Side-chain replacements in a minibinder directed at a GyrI-like protein

The target is a GyrI-like domain-containing protein from Paenibacillaceae, or possibly one domain of it: MRVSIEQKQPLRVAVIRSECNGKEVRLAWQRVQELLKNHPAVCNDEFGHVIIPEWQWSTGVTTLWTGVEVGGFDDLPDGLETITIPGRKFAKITVKGNRERLEETYAFLTDWFRTEGYERDMNEGSYGYEANRLKPINPFLVPADEIDEFDFDIYAPIKENVQS

The starting design is a helical minibinder of 76 residues: GERERQRAESLDFLLHLFPGPSQADLARPEDGGNPAAIVAHFHTRVLRAYLRSRGISFSDAEVAELVERALALKRQ

Backbone model:
Amino acid sequence: MRVSIEQKQPLRVAVIRSECNGKEVRLAWQRVQELLKNHPAVCNDEFGHVIIPEWQWSTGVTTLWTGVEVGGFDDLPDGLETITIPGRKFAKITVKGNRERLEETYAFLTDWFRTEGYERDMNEGSYGYEANRLKPINPFLVPADEIDEFDFDIYAPIKENVQS
Amino acid sequence: GERERQRAESLDFLLHLFPGPSQADLARPEDGGNPAAIVAHFHTRVLRAYLRSRGISFSDAEVAELVERALALKRQ
């Protein structure tokens, strides 16, 4: 396993807010697909995103946003929220495997921040996200209590200032 | 000594643990959909992965103790 540091461009997403659990995330995904069916703003069919409010990290994440990248926010249906995740540095690691691998990957990323001299940006307005590959198997279509195959990227925001 | 340092490092690890992925990839049938149980089980499983990677051997009771303490501290 390896953490890479990536400078990412801004990401525009159309999303539905939910509670932080897999059933609610899947209901949000379904609603986003219903509202954006054949919508020209959808510009990426490779990933579905789950957006994480990093400022909730220390007390427990209670809110998530689930959705897709859009090219712009014009003419979006009612019922969607919009988030622009600013361009910035992220720590990236890929979860690829079963639930045990997922647990190992989270342990690795947690320890990486603890030991490698980078600070996770948990300030208000800071977003992390999970970029879920929708192919060959869309994880949002697998029941939350049955899923045991993962292939997604974790993007954890690195505090903006230089390390010195 | 050594055991005390390992416990302190493990607690510090848990205090840095991101609360977990958004997918019910955390939820297991045995959790019964209870959010507190899901979070506690996730912390336990991730701690065990950390301990294995470090060659640290703690009893189930010690693991449960560390997780409970970390979660109590996070609630403050």
């Amino acid at each position: 396993m390896r953490v890479s540091i990536e400078q990412k461009q801004p990401l525009r997403v159309a999303v539905i807010r939910s509670e932080c659990n897999g059933k609610e995330v899947r209901l949000a995904w379904q609603r986003v697909q219903e509202l954006l069916k054949n919508h020209p703003a959808v510009c990426n069919d490779e990933f579905g995103h789950v957006i994480i409010p990093e400022w909730q990290w220390s007390t427990g994440v209670t809110t998530l946003w689930t959705g897709v990248e859009v090219g712009g926010f014009d003419d979006l249906p009612d019922g969607l929220e919009t988030i622009t995740i600013p361009g910035r540095k992220f720590a990236k690691i890929t979860v690829k495997g079963n639930r045990e691998r997922l647990e190992e990957t989270y342990a690795f990323l947690t320890d990486w921040f603890r030991t490698e001299g980078y600070e996770r940006d948990m300030n208000e307005g800071s977003y992390g996200y999970e970029a879920n590959r929708l192919k060959p198997i869309n994880p949002f279509l697998v029941p939350a209590d049955e899923i045991d195959e993962f292939d997604f990227d974790i993007y954890a925001p690195i505090k903006e200032n230089v390390q010195s | 000594g050594e055991r005390e340092r390992q416990r302190a490092e493990s607690l510090d690890f848990l205090l840095h643990l991101f609360p977990g992925p958004s997918q019910a990839d955390l939820a297991r049938p045995e959790d019964g959909g209870n959010p507190a149980a899901i979070v506690a089980h996730f912390h336990t499983r991730v701690l065990r992965a950390y301990l294995r990677s470090r060659g640290i051997s703690f009893s189930d009771a010690e693991v449960a103790e560390l997780v409970e303490r970390a979660l109590a501290l996070k609630r403050q």

One side of the site is a target helix bearing Glu103, Tyr106, Ala107, Thr110, Asp111 and Arg114, against which the binder lays its first and third helices. The loop after the binder's first helix meets target Trp57, and its short second helix reaches target Arg99, Glu130 and Phe150. All structures and outcomes described here are computed, and none has been confirmed by experiment. The starting design serves as the current lead until a variant outranks it.

Trial 1 combines phenylalanine 13 to methionine with proline 19 to aspartate, and the variant ranks far lower. In the binder's first helix, Phe13 spans target Ala107, Thr110, Asp111 and Arg114, whereas methionine keeps only Thr110. In the loop, aspartate merely grazes target Trp57, against which the proline rests. Either loss of nonpolar contact could be responsible.

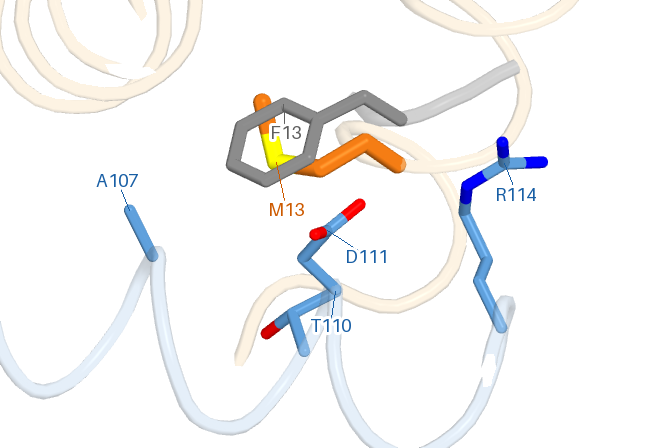
Phenylalanine 13 to methionine, with the old side chain in gray, the new one in orange and target Ala107, Thr110, Asp111 and Arg114 in blue. These views use one predicted model apiece and draw its polar contacts as dashes; the text counts only contacts that most of the models share.

Trial 2, valine 46 to lysine, is predicted to be severely damaging. The valine projects from the binder's third helix onto target Glu103, Tyr106 and Ala107. The variant cannot be placed reliably on the target, so its contacts are unknown, but a long, charged side chain probably fits poorly here.

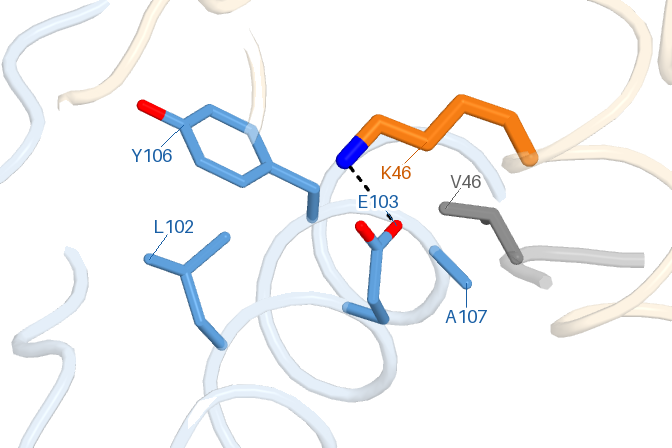
Valine 46 to lysine, with target Leu102, Glu103, Tyr106 and Ala107.

With valine 46 to asparagine in trial 3, the modelled interaction also gets much weaker, and the binder's placement is again uncertain. Asparagine is uncharged and close to valine in size, so the two results together suggest a need for nonpolar surface against target Tyr106 and Ala107.

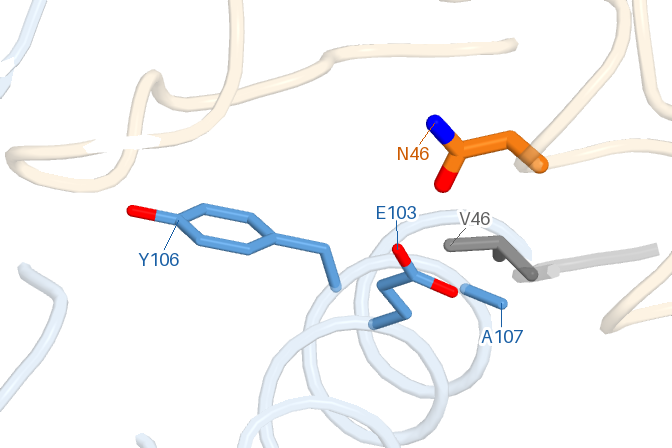
Valine 46 to asparagine, with target Glu103, Tyr106 and Ala107.

Trial 4, phenylalanine 18 to proline, is predicted to be tolerated, without a gain that would change the lead. This loop residue stays against target Trp57 and Arg120 but no longer reaches Ile52. Shifts elsewhere may balance out: binder Gln23 gains a backbone hydrogen bond to target Arg26, for example, while binder Arg28 loses its salt bridge with target Glu103.

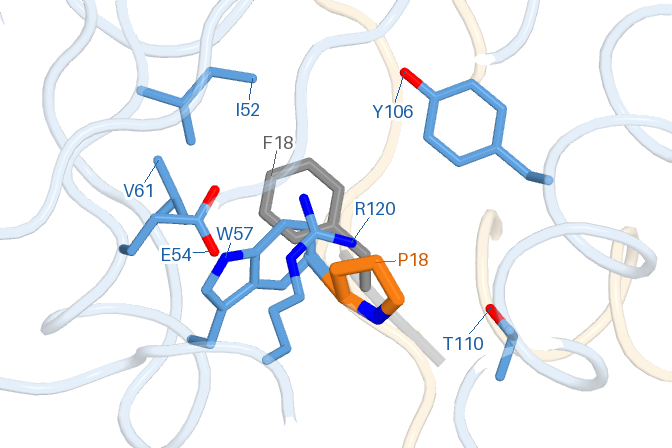
Phenylalanine 18 to proline, among target residues including Ile52, Trp57 and Arg120.

Trial 5 pairs proline 19 to valine with arginine 52 to tyrosine and is predicted to weaken binding. Valine still lies against target Trp57, but tyrosine in the third helix gives up the arginine's marginal contact with target Glu100 and Glu104, and the binder shifts. A less rigid loop or the loss of positive charge near these acidic residues might explain the decline.

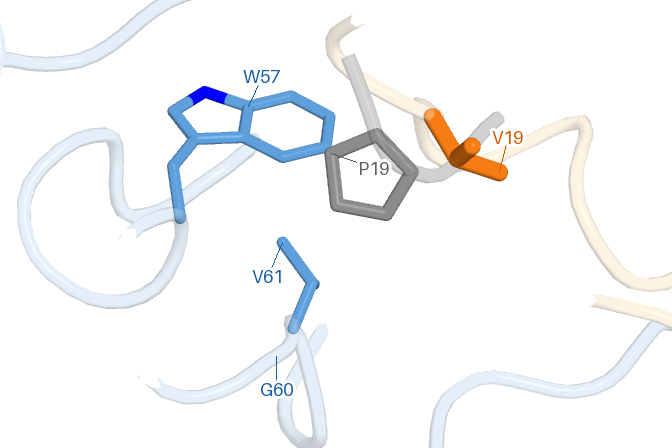
Proline 19 to valine, with target Trp57, Gly60 and Val61.

In trial 6, aspartate 25 to phenylalanine is predicted to be advantageous. This second-helix position keeps its backbone hydrogen bond to target Arg99 and its contact with Phe150, and the ring adds packing against target Arg26. Nearby, binder Pro21 settles onto target Val50 and Ile52, and binder Ala24 onto target Cys20. The added packing apparently outweighs losses elsewhere, including the salt bridge from binder Arg28. This variant becomes the current lead.

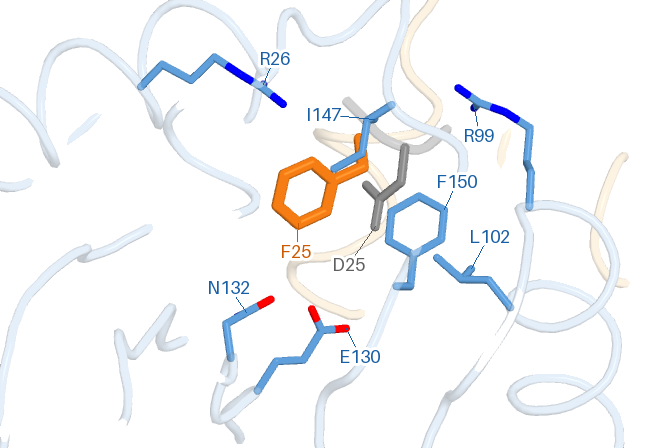
Aspartate 25 to phenylalanine, among target residues including Arg26, Arg99 and Phe150.

Trial 7, isoleucine 38 to leucine, ranks about level with the current lead and is not retained. From the third helix, leucine makes fuller contact with target Asn21 than isoleucine does. Possibly offsetting this, binder Ala24 loses a backbone hydrogen bond with target Gly22, and binder Lys74 parts from target Ser58.

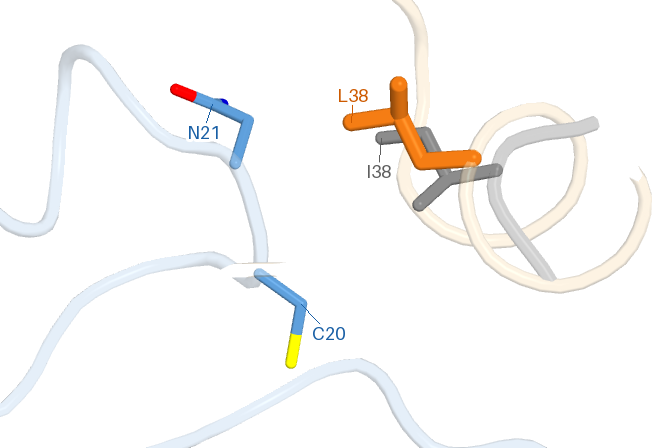
Isoleucine 38 to leucine, beside target Cys20 and Asn21.

Lysine 74 to leucine, in trial 8, leaves the modelled interaction essentially unchanged, and the lysine stays. In the binder's fourth helix, lysine lies against target Trp57 and Ser58, while leucine keeps only the tryptophan contact. The hydrocarbon part of lysine may therefore matter more here than its charge.

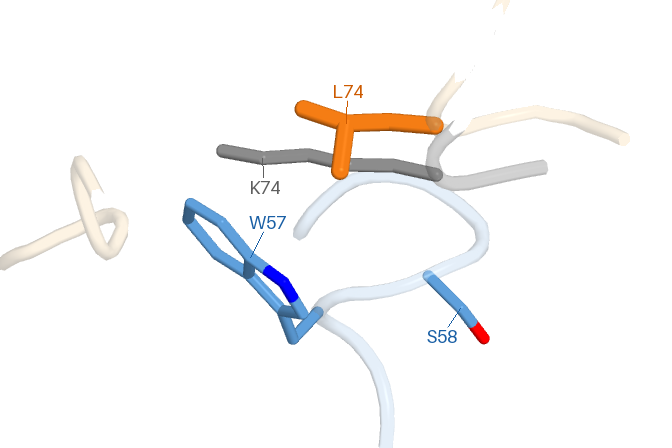
Lysine 74 to leucine, beside target Trp57 and Ser58.

Trial 9 changes serine 22 to threonine, and the design ranks lower. In the second helix, the serine hydrogen bonds to target Glu130 through both backbone and side chain, and touches target Leu102 and Tyr106. Threonine retains only the Tyr106 contact, and binder Ala24 and Phe25 also lose contacts. Since both residues carry a hydroxyl, the extra methyl group probably disturbs a close fit.

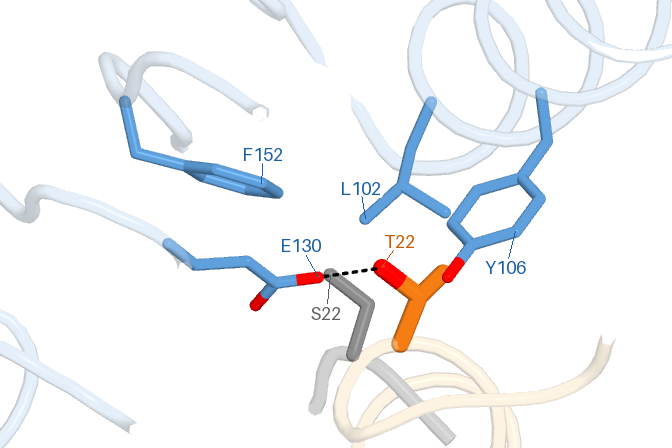
Serine 22 to threonine, with target Leu102, Tyr106, Glu130 and Phe152.

Trial 10, arginine 75 to glutamine, is predicted to be neutral and is not carried forward. Near the binder's C-terminus, the arginine only brushes target Ser58 and Thr59, and glutamine makes no lasting contact. There seems to be little to lose at this edge of the interface.

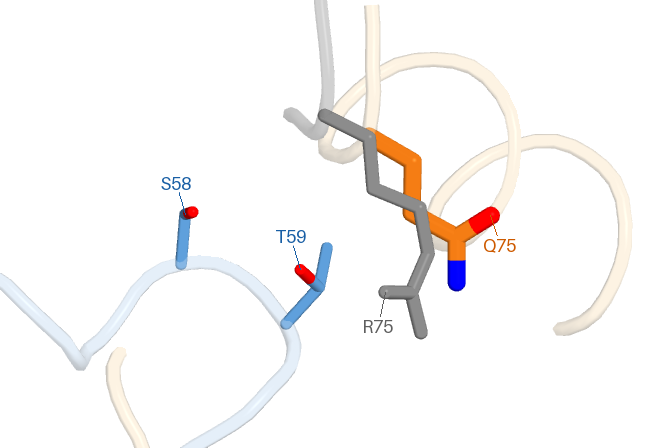
Arginine 75 to glutamine, near target Ser58 and Thr59.

Trial 11 repeats phenylalanine 18 to proline, now in the design carrying Phe25, and the modelled interaction gets weaker. The phenylalanine at position 18 here contacts target Arg120 and Met122, but the smaller proline reaches only Arg120. The contrast with trial 4 suggests that the cost of a replacement depends on how the rest of the binder is seated.

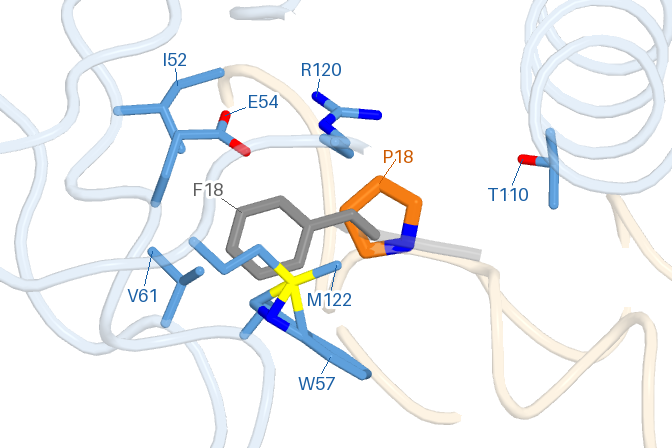
Phenylalanine 18 to proline, among target residues including Trp57, Arg120 and Met122.

In trial 12, glycine 32 to alanine is predicted to strengthen binding, and it joins Phe25 in the current lead. The contacts do not explain the gain: neither residue at this loop position engages the target consistently, and binder Lys74 loses its contact with target Ser58. Alanine restricts the backbone more than glycine and might steady the loop.

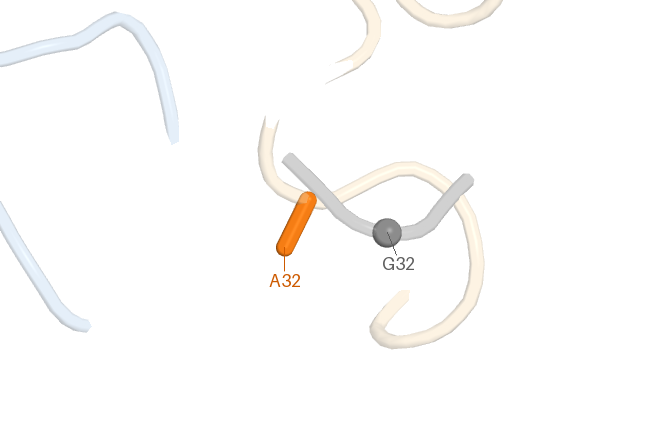
Glycine 32 to alanine, with no target residue near enough to be drawn.

Trial 13, phenylalanine 18 to leucine, is predicted to be tolerated, with no advantage, so the current lead stands. Leucine loses target Trp57 but preserves the contacts with target Arg120 and Met122. Compared with proline in trial 11, it suggests that nonpolar reach toward Met122 counts for more than aromatic character.

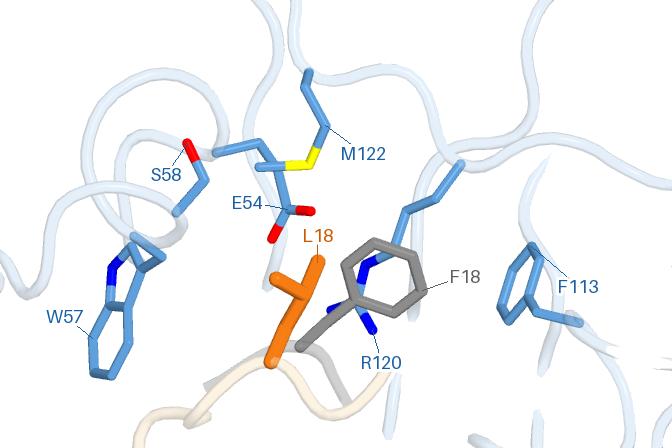
Phenylalanine 18 to leucine, among target residues including Trp57, Phe113, Arg120 and Met122.

Trial 14 combines phenylalanine 25 to aspartate with tyrosine 50 to phenylalanine, and the variant ranks higher, becoming the current lead. The restored aspartate forms a salt bridge with target Arg26, keeps the backbone bond to Arg99 and touches Ile147 in place of Phe150. Position 50, in the third helix, only skims target Ala107, Asp111 and Arg114 with either ring. Elsewhere, binder Glu9 gains a salt bridge with target Arg114, and binder Ser22 trades target Leu102 and Tyr106 for Phe152. Neither replacement can be credited alone, and in view of trial 6, aspartate cannot be assumed to be the better residue at position 25.

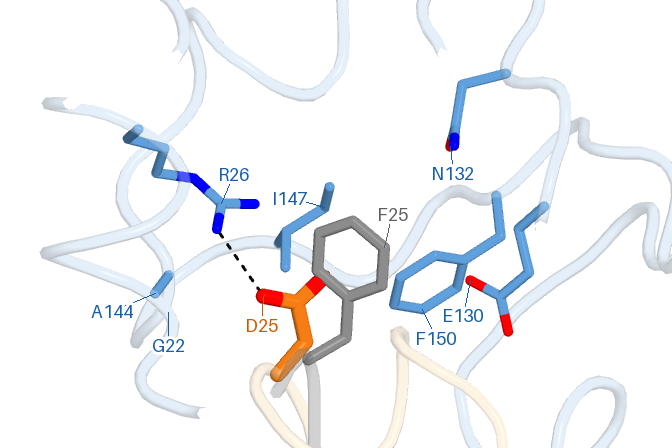
Phenylalanine 25 to aspartate, among target residues including Arg26, Ile147 and Phe150.

Valine 39 to arginine, in trial 15, is predicted to weaken binding greatly. Both side chains reach from the third helix to target Gly60, and arginine adds a hydrogen bond to the backbone of target Thr59. However, packing is lost between binder Asp12 and target Arg114, and between binder Ala24 and target Cys20. Accommodating a long, charged residue here plausibly unsettles other parts of the interface.

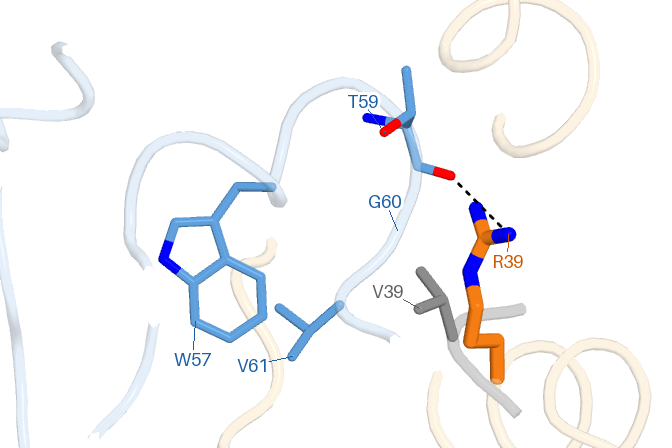
Valine 39 to arginine, with target Trp57, Thr59, Gly60 and Val61.

Trial 16 joins phenylalanine 18 to proline with alanine 32 to glycine, and the modelled interaction gets far weaker. Proline keeps target Trp57 but loses Arg120 and Met122, while glycine gives up the faint contact that alanine now makes with target Asn21. The binder shifts, and its Pro21 leaves target Val50, Ile52 and Glu130. Trials 11 and 12 suggest that both replacements contribute.

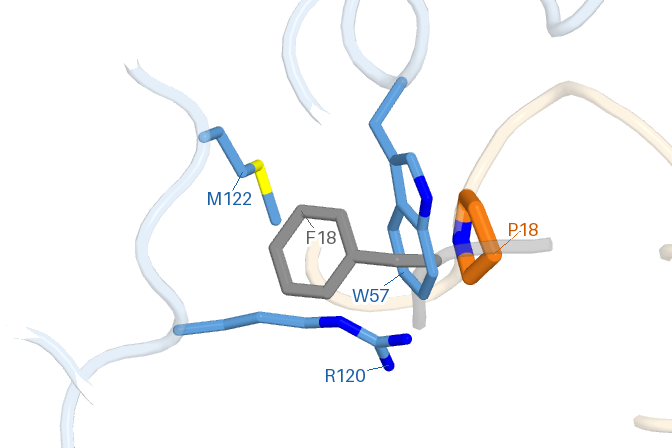
Phenylalanine 18 to proline, with target Trp57, Arg120 and Met122.

In trial 17, alanine 36 to threonine and lysine 74 to tryptophan are together predicted to be highly damaging. Position 36, in the third helix, has no persistent target contact in either form. The new tryptophan keeps target Trp57 and adds Ser58, while binder Ser22 loses target Phe152. These modest changes do not account for so large a decline, and the two replacements cannot be separated.

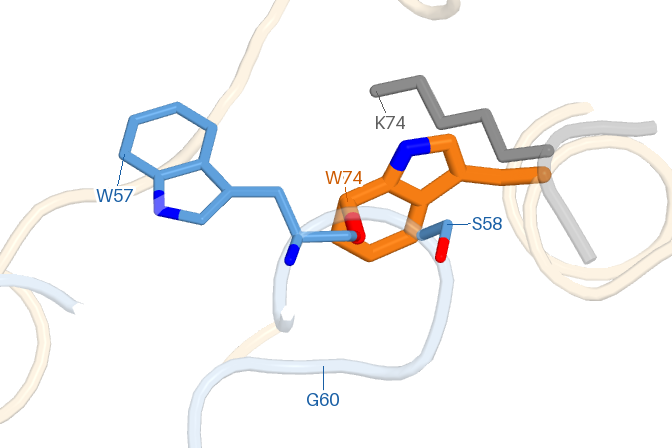
Lysine 74 to tryptophan, with target Trp57, Ser58 and Gly60.

Trial 18, serine 22 to asparagine, ranks far below the current lead. Asparagine touches more of the target, meeting Leu102, Tyr106, Glu130 and Phe152, and still hydrogen bonds to Glu130, but the backbone bond to that glutamate disappears. As with threonine, a larger side chain seems to prevent the geometry that serine allows, and additional packing does not compensate.

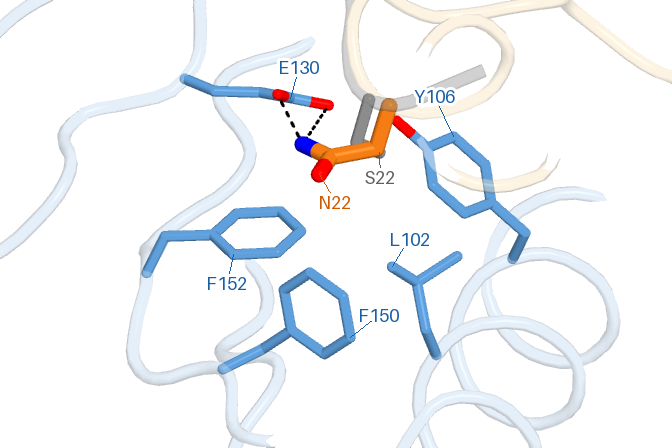
Serine 22 to asparagine, with target Leu102, Tyr106, Glu130, Phe150 and Phe152.

Trial 19 couples phenylalanine 18 to proline with alanine 24 to phenylalanine and is predicted to weaken binding sharply. Proline again loses target Arg120 and Met122. In the second helix, the alanine rests on target Cys20 and Asn21, whereas the new ring lies among target Leu102, Ile147, Phe150 and Phe152. The binder moves and gains some contacts, but its Pro21 separates from target Val50, Ile52 and Glu130. The same separation occurs in trial 16, so it cannot be attributed to the bulky ring alone.

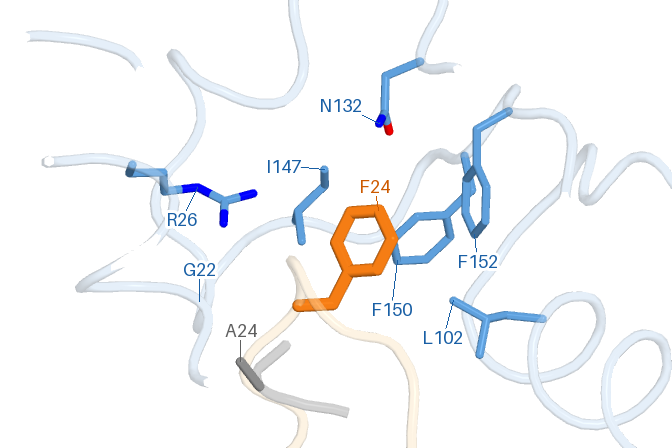
Alanine 24 to phenylalanine, with the old binder superimposed on the new pose, among target residues including Leu102, Ile147, Phe150 and Phe152.

The best design overall is that of trial 14, which ranks far above the start and has a confidently predicted interface. Because position 25 has returned to aspartate, it differs from the start only by glycine 32 to alanine and tyrosine 50 to phenylalanine.

Its sequence is: GERERQRAESLDFLLHLFPGPSQADLARPEDAGNPAAIVAHFHTRVLRAFLRSRGISFSDAEVAELVERALALKRQ

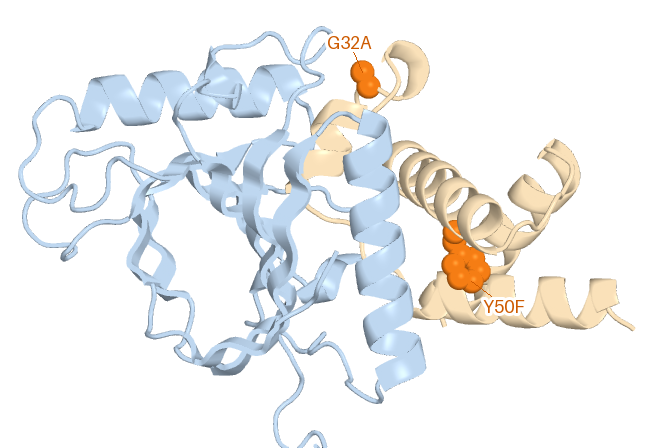
The whole final complex, with the target in pale blue, the binder in pale orange and the side chains that differ from the start as orange spheres.

Against this target, the predictions favor a closely seated second helix, with binder Pro21 on target Val50, Ile52 and Leu64, and a small serine at position 22 bonding to target Glu130 through both backbone and hydroxyl. Binder position 25 can meet target Arg26 by either aromatic packing or a salt bridge, while its backbone bonds to target Arg99. In the preceding loop, position 18 is best served by a sizeable nonpolar residue, phenylalanine or leucine, that reaches target Arg120 and Met122.

Along the third helix, the predictions favor compact nonpolar residues, with binder Val39 against target Gly60 and binder Val46 against target Tyr106 and Ala107. The best design also places its Phe13 on the target helix and its Pro19 on target Trp57, and carries Phe50, although these positions are varied only in pairs. Its charges complement the site, with binder Glu9 and Asp12 facing target Arg114, and binder Arg45, Arg52 and Arg54 facing target Glu103, Glu100 and Asp111. Alanine is preferred to glycine at binder position 32, while positions 38, 74 and 75 allow some variation. The predictions argue against enlarging binder Ser22, placing polar or charged residues at 46, and introducing arginine at 39 or, in most backgrounds, proline at 18. Added contacts at one position are repeatedly insufficient when the binder's second helix loses its own.